User: The target is a CRP-like cAMP-binding protein from Sphingomonadales.

Target sequence: MNLLLQSLRPFDLRLIAPHLQQTRFGAGEVLLSPRMKVAGVIFPETFLVSFRDHQRVEVGLVGREGMLGWPLLLGSDHSPLTGIVTLEGGTALTLSADRLFEACRVSLSLNQALLRFVDNFMAQMACTIGSNAAHPVERRVARWLLMLHDRSAENSLALTHDHLGDALHVRRATITDCLHILEGDGLLRCKRGHILIEDRAGLEQAAGAAYGTVEAQYASAIGPFGKTNRVSAKASTAVRIPE

Starting minibinder: MEESAIDRVKREFIKRVIRRLLALMAALGISEEEIERFERRARAAPNNISELSRLMWAALRVLEKRSRERQ

The two are predicted to dock like this:
Amino acid sequence: MNLLLQSLRPFDLRLIAPHLQQTRFGAGEVLLSPRMKVAGVIFPETFLVSFRDHQRVEVGLVGREGMLGWPLLLGSDHSPLTGIVTLEGGTALTLSADRLFEACRVSLSLNQALLRFVDNFMAQMACTIGSNAAHPVERRVARWLLMLHDRSAENSLALTHDHLGDALHVRRATITDCLHILEGDGLLRCKRGHILIEDRAGLEQAAGAAYGTVEAQYASAIGPFGKTNRVSAKASTAVRIPE
Amino acid sequence: MEESAIDRVKREFIKRVIRRLLALMAALGISEEEIERFERRARAAPNNISELSRLMWAALRVLEKRSRERQ
Repeated sequence: MNLLLQSLRPFDLRLIAPHLQQTRFGAGEVLLSPRMKVAGVIFPETFLVSFRDHQRVEVGLVGREGMLGWPLLLGSDHSPLTGIVTLEGGTALTLSADRLFEACRVSLSLNQALLRFVDNFMAQMACTIGSNAAHPVERRVARWLLMLHDRSAENSLALTHDHLGDALHVRRATITDCLHILEGDGLLRCKRGHILIEDRAGLEQAAGAAYGTVEAQYASAIGPFGKTNRVSAKASTAVRIPE
Repeated sequence: MEESAIDRVKREFIKRVIRRLLALMAALGISEEEIERFERRARAAPNNISELSRLMWAALRVLEKRSRERQ
């Protein structure tokens, strides 16, 4: 359901579970913005939230592995970034600010568990900002698709070339060219409204150092996440001539 | 569980994040003078979680602006 909630110690989950409410959010719905007071925390189950600066460049992506509204943990009731439901809508579990503060007041381990996600998310945003500044579009596309794939149950990702262009702040034509190159290499296949991931390990190689560190940190500090453990070190598929 | 233990965990977390963001500032060519101003503000408010949090977000905004300029 939500992986961060599943990672909680039983005692911590029991402090908040009676107060969680399931809510549905629509595509394009603004969940957080600098103009909105943060009323509580949201744990996505089936959708993704794109975090954007005021110039609409995506700097963070959160789905079922994480939470929104975490500025409350740090003494703030406003988000400096805008969080928007990207792609399709879906369900989340919500917890009011008052209930969050009640639980956190009595449990150090709950504070620590939630802050481990916030640490991971800040590392993700730093990596995205660095990648935006330093990496070619092809690498950024590969990294973004891997992040989406990690947060999806399916290998067929429901998105358009316009979705990628918007998230990366890159012209659609450039995105289409990058996707065609990756498709020609056998890494993915473009369909109407979908991108099918065919060679995950190859896509990780295309993303290079831009992908992997943040994801390994999540797995180490919080719990199982993503699909990287299926990466094969097998580099050769050809029969070698022995000497 | 004491409230000060929770506050200490939060302060240590925020300081670690700030340090990470300032290192990225250096990598992106932000002046050492500007980075030192962030460091001074962090040292001036060692126990003020709200001010440290605002500083963290200010650093993030500086990084995002610099990233756009380099594109």

Advisor: Every structure and effect described here comes from computational prediction rather than measurement.

User: If we make K10W, L24W, E64S and Q71H, do we lose affinity?

Advisor: Yes, predicted affinity falls sharply. In the starting binder, Lys10 hydrogen-bonds to the backbone of target Leu73, and Leu24 rests against target Ala126. The variant cannot be placed reliably on the target. Two bulky tryptophans may crowd the interface, but no single substitution can be blamed.

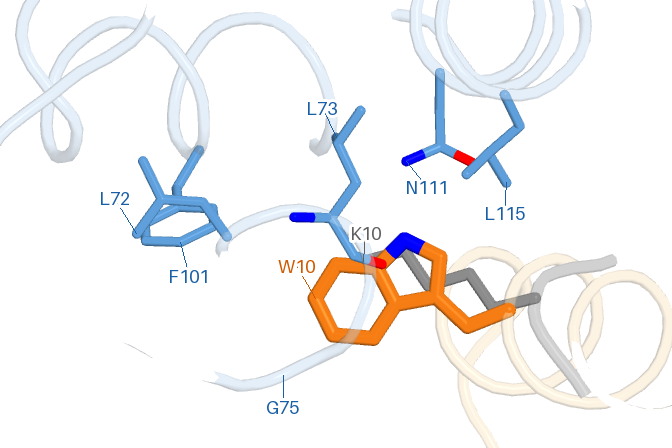
K10W near target Leu73, Asn111 and Leu115, with the old side chain gray, the new one orange and target residues blue. The close-ups each come from a single predicted structure, whose polar contacts are dashed; the discussion ignores those that don't recur across predictions.

User: Rank K10N, L63F, E64D and R68H together against the starting design: which binds more strongly?

Advisor: The starting design, by a wide predicted margin. Binder Asn10 keeps the Leu73 bond and adds one to target Asn111, while Phe63 still meets target Ile129. However, His68 loses the salt bridge that Arg68 makes with target Asp53, and Asp64 keeps a negative charge beside that aspartate. Repulsion with no compensating charge may contribute.

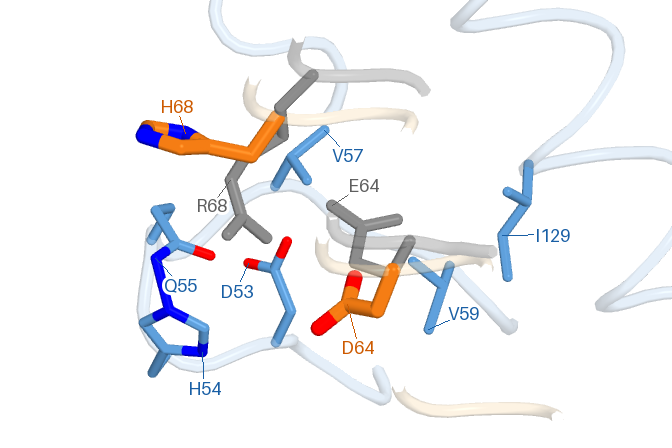
E64D and R68H near target Asp53, Val59 and Ile129.

User: How do R20H and R70T affect the thermodynamic favourability of binding?

Advisor: It goes down steeply in the prediction. Arg20, on the binder's first helix, forms a salt bridge with target Asp119 and touches Ala123. Histidine, shorter and mostly neutral, keeps neither contact. Binder Thr70 gains a hydrogen bond to the backbone of target Ala133, so the lost bridge is the likelier cause.

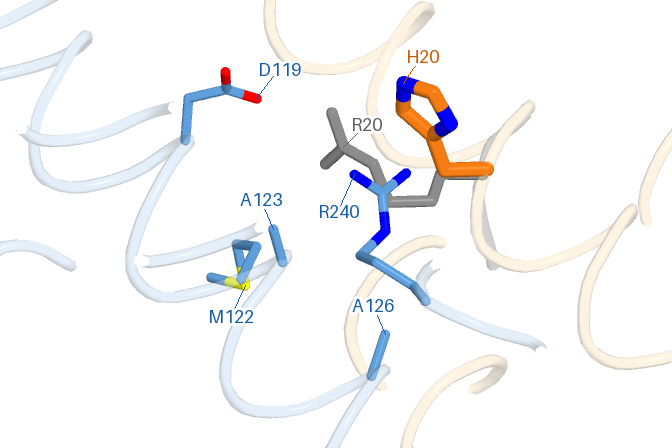
R20H near target Asp119, Met122 and Ala123.

User: Is the variant with M1A and E64I an improvement?

Advisor: Yes, a large predicted improvement, and it becomes the current lead. Binder residue 1 has no lasting target contact in either form. On the third helix, Ile64 removes the negative charge beside target Asp53 and adds nonpolar contact with Val59 and Ile129. Relieving repulsion while covering a hydrophobic patch probably explains the gain, although E64I is not tested alone.

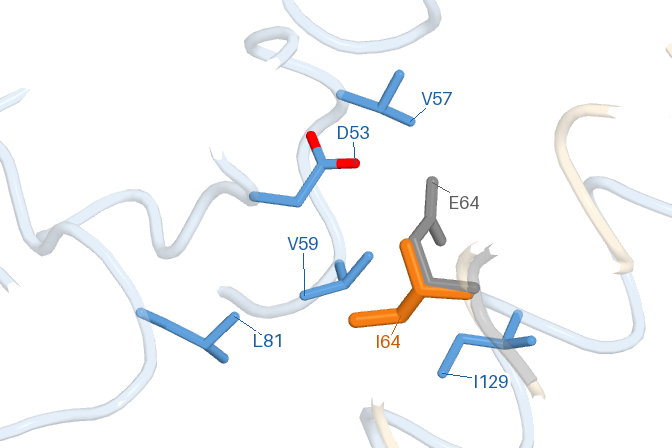
E64I among target Asp53, Val59, Leu81 and Ile129.

User: Do R16N and R61F weaken binding?

Advisor: No, predicted binding looks unaffected, and the current lead stays. Binder Asn16 gives up the salt bridge from Arg16 to target Asp119. Phe61 lies against target Pro80 and Leu81, where Arg61 only grazes Pro80. Either both changes matter little or they cancel.

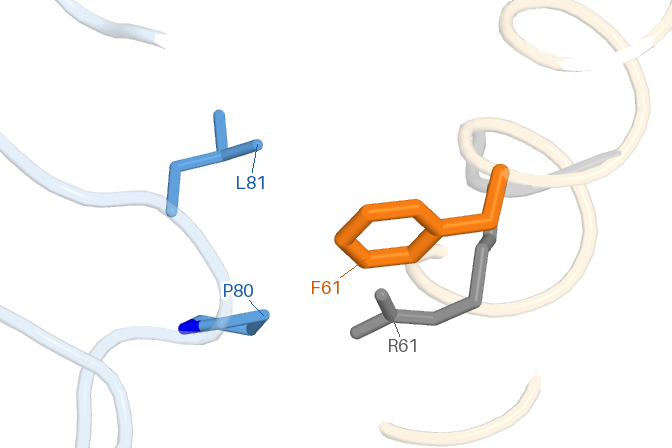
R61F beside target Pro80 and Leu81.

User: Do V9N, K10M, R16Y and W57M make this a better binder?

Advisor: No, a much worse one by prediction. Binder Asn9 keeps target Leu108 but loses Gln112, and Met10 trades the Leu73 hydrogen bond for nonpolar contact. Tyr16 replaces the Asp119 salt bridge with a hydrogen bond, while Met57 retains target Trp70 and Pro80. Elsewhere, binder Leu28 and Leu60 lose contacts, suggesting a shifted fit that cannot be traced to one substitution.

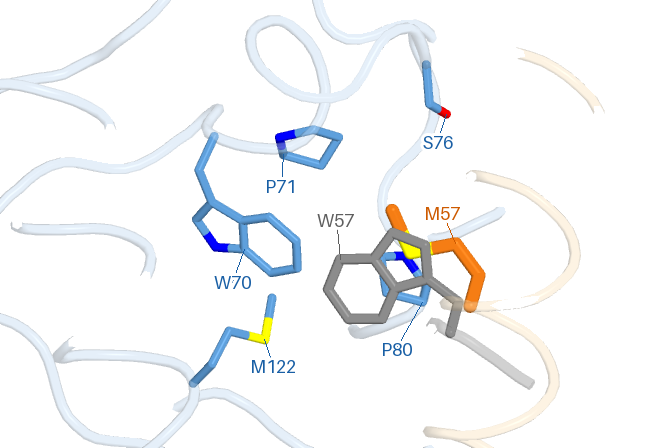
W57M near target Trp70, Pro80 and Met122.

User: If we make F13Y, M56V, R61V and I64N, do we lose affinity?

Advisor: Yes, predicted affinity falls. Binder Tyr13 keeps the contacts of Phe13 with target Leu74, Leu115, Val118 and Asp119, but brings a hydroxyl into a largely nonpolar site. The shorter Val56 hardly reaches target Met122, and Val61 stays marginal. Asn64 hydrogen-bonds to target Asp53, yet puts a polar group against Val59 and Ile129. A poorer hydrophobic match is a plausible explanation.

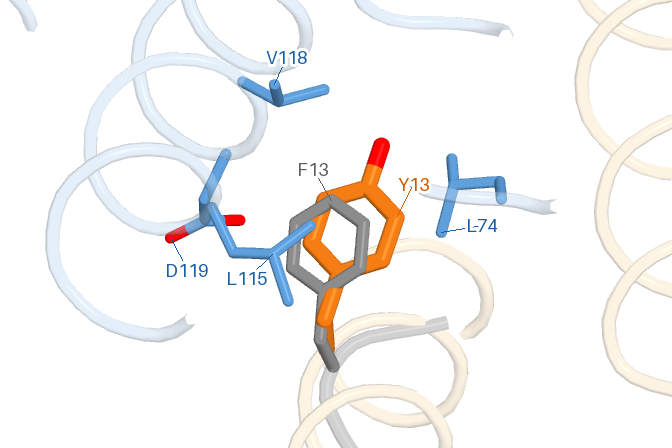
F13Y among target Leu74, Leu115, Val118 and Asp119.

User: Rank S53N, W57N, S67A and R70L together against the current lead: which binds more strongly?

Advisor: The variant appears stronger in the prediction, so all four substitutions join the current lead. Binder Asn53 hydrogen-bonds to the backbone of target Leu74, which Ser53 only brushes. Asn57 keeps target Pro80 but lets go of Trp70. Ala67 still meets target Ile129 and Ala133, and Leu70 still meets Ala133, both now with nonpolar side chains. The new bond and the more hydrophobic helix end may each help.

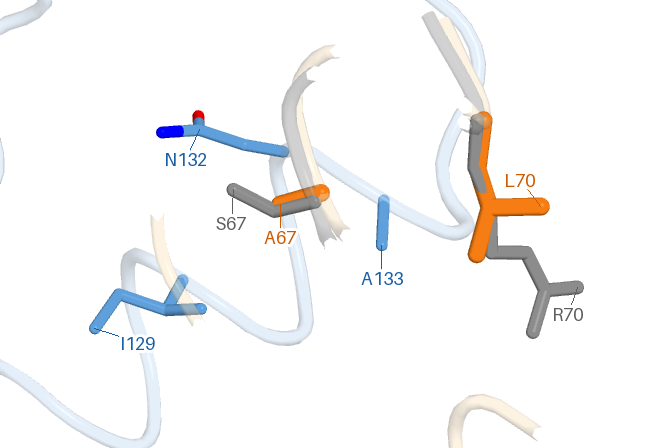
S67A and R70L beside target Ile129, Asn132 and Ala133.

User: How do R20A and L24V affect the favourability of binding?

Advisor: The predicted favourability drops heavily. Binder Ala20 cannot bridge to target Asp119, and Val24 loses the contacts of Leu24 with target Ala126 and Ile129. They instead meet the target's C-terminal stretch, at Val239 and, for Val24, Ile241. Both variants lacking Arg20 fare badly, which suggests its bridge matters, though each carries a second substitution.

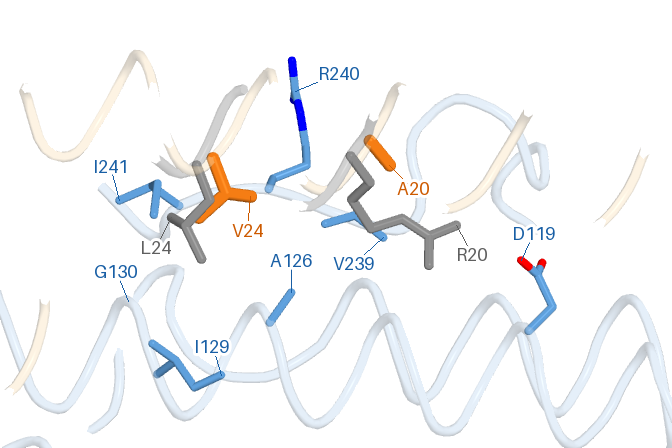
L24V and R20A near target Asp119, Ala126, Ile129, Val239 and Ile241.

User: Is the variant with I6M and F13D an improvement over the current lead?

Advisor: No, it is a large predicted step backward, with no dependable binding arrangement. Binder Ile6 touches only target Cys104, whereas Phe13 sits among Leu74, Leu115, Val118 and Asp119. Aspartate there would remove the ring and put a negative charge beside hydrophobic residues and another acid, making F13D the stronger suspect.

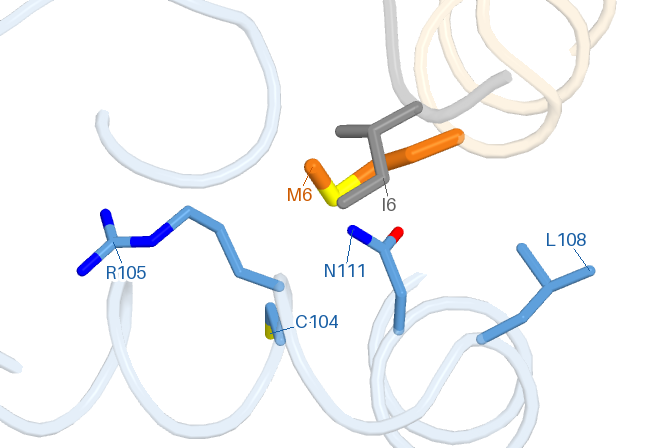
I6M near target Cys104, Arg105, Leu108 and Asn111.

User: Do I6L and V9Q weaken binding?

Advisor: No, predicted binding is about the same, and the current lead is kept. Binder Leu6 retains target Cys104 and also reaches Asn111. Where Val9 only skims the surface, Gln9 contacts target Leu108 and Gln112 and hydrogen-bonds to Asn111. The extra contacts bring no evident gain, perhaps because they lie at the interface's edge.

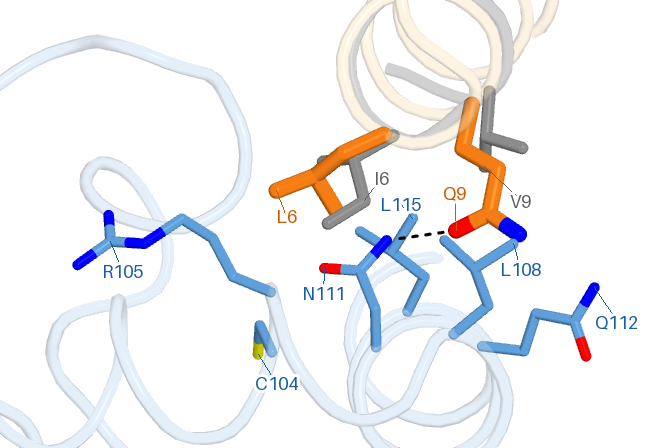
I6L and V9Q near target Cys104, Leu108, Asn111 and Gln112.

User: Do L28M and A67W make this a better binder?

Advisor: No, it is predicted to be far worse. Binder Met28 contacts target Ile129 instead of Ala133. Trp67 leaves Ile129, spreads across target Val57, Asn132, Ala133 and His169, and hydrogen-bonds to the Asn132 backbone. Contacts also change as far away as binder Ile6 and Lys10, so the large ring may be displacing the binder from a close fit.

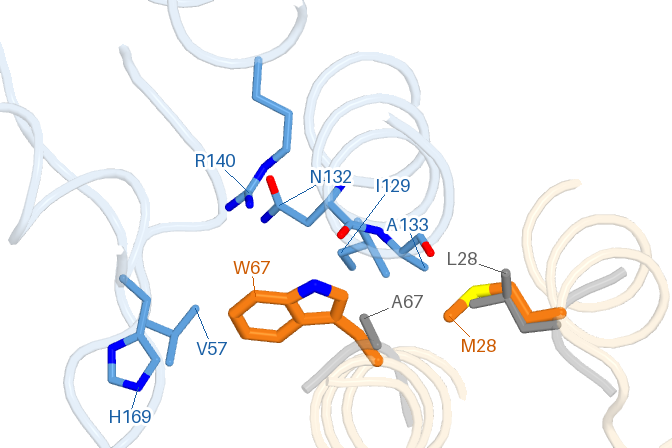
A67W and L28M near target Val57, Ile129, Asn132, Ala133 and His169.

User: If we make I6F and Q71D, do we lose affinity?

Advisor: Yes, predicted affinity falls. Binder Phe6 reaches beyond target Cys104 to Arg105, Ser107, Leu108 and Asn111. At the binder's C-terminus, Asp71 exchanges the hydrogen bond from Gln71 to the target Asn132 backbone for a salt bridge with Arg140. Binder Leu63 loses target Ile129, but the contacts, mostly gains, do not clearly explain the decline.

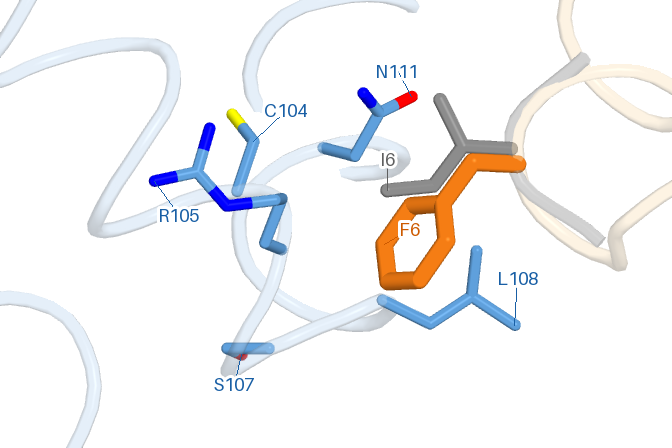
I6F near target Cys104, Arg105, Ser107, Leu108 and Asn111.

User: Rank L28V, N53V, L63K and A67F together against the current lead: which binds more strongly?

Advisor: The current lead is predicted to bind far more strongly, and the variant's placement is uncertain. Binder Val53 cannot make the side-chain hydrogen bond to target Leu74. Val28 shortens the side chain facing target Ala133, while Lys63 brings charge and Phe67 bulk to the region around target Ile129. Any of these could contribute.

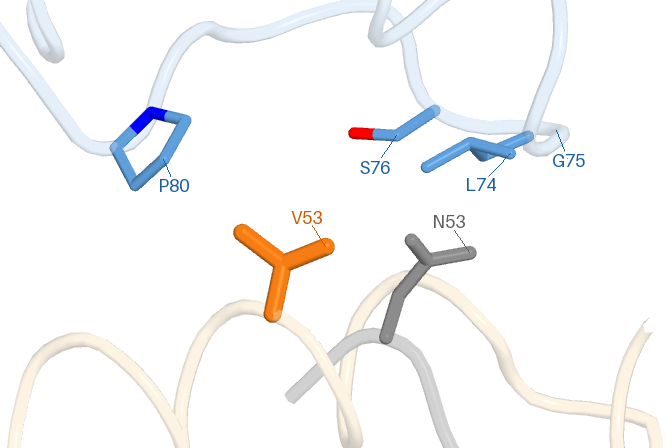
N53V near target Leu74, Gly75 and Ser76, with the variant overlaid on the earlier design's pose.

User: How do A67V and L70W affect the favourability of binding?

Advisor: It goes down sharply in the prediction. Binder Val67 touches target Asn132 instead of Ile129 and Ala133, and binder Trp70 loses the contact Leu70 makes with Ala133. Binder Ile64 also loses Ile129, and Gln71 loses its hydrogen bond. Even a small branched side chain at position 67 may push this helix end away, though L70W could share the blame.

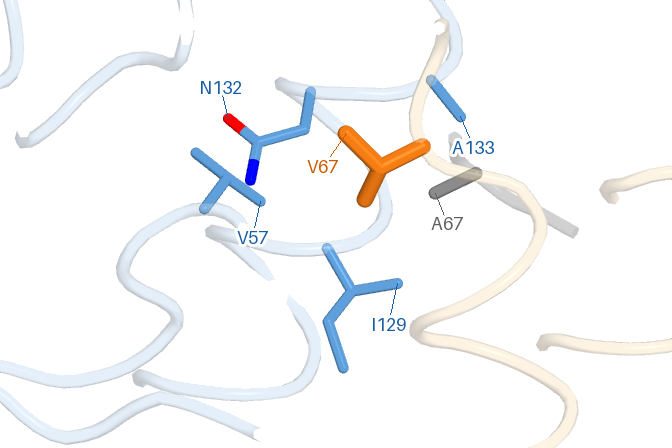
A67V near target Ile129, Asn132 and Ala133.

User: Which design is best overall, and what does this target want from a binder?

Advisor: The best carries M1A, E64I, S53N, W57N, S67A and R70L. It is predicted to bind far more strongly than the start, with a confidently modelled interface.

Final sequence: AEESAIDRVKREFIKRVIRRLLALMAALGISEEEIERFERRARAAPNNISELNRLMNAALRVLIKRARELQ

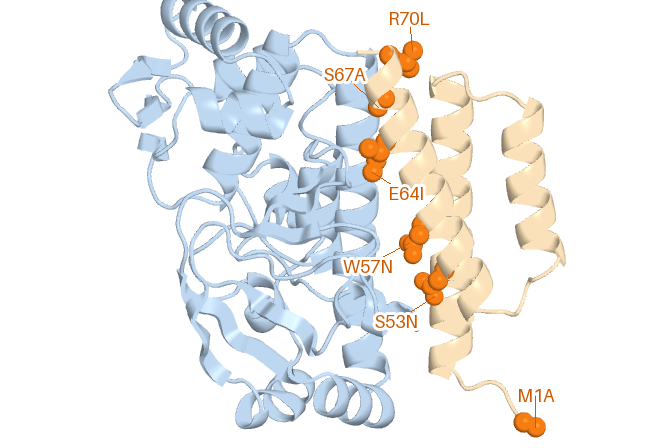
The final complex, with the target pale blue, the binder pale orange and side chains that differ from the start as orange spheres.

The predictions favor two helices presenting mostly nonpolar side chains, with a few well-placed polar ones. Because substitutions come in groups, the preferences at individual positions are inferences.

On the binder's first helix, they favor Phe13 against target Leu74, Leu115 and Val118, and Arg20 paired with target Asp119. Binder Val17, Leu24 and Leu28 continue the nonpolar strip along target Met122, Ala126, Ile129 and Ala133.

On the third helix, they favor a hydrogen-bond donor such as Asn53 for the target Leu74 backbone, and aliphatic Leu63 and Ile64 around target Ile129. Position 67 seems to need a very small side chain, with Leu70 nearby against target Ala133. Binder positions 6, 9, 16 and 61 tolerate some changes, and position 57 does not need tryptophan.

The predictions argue against an acid at binder position 13 or 64, giving up Arg20, and anything as large as valine at position 67. Extra contacts alone do not reliably improve predicted binding.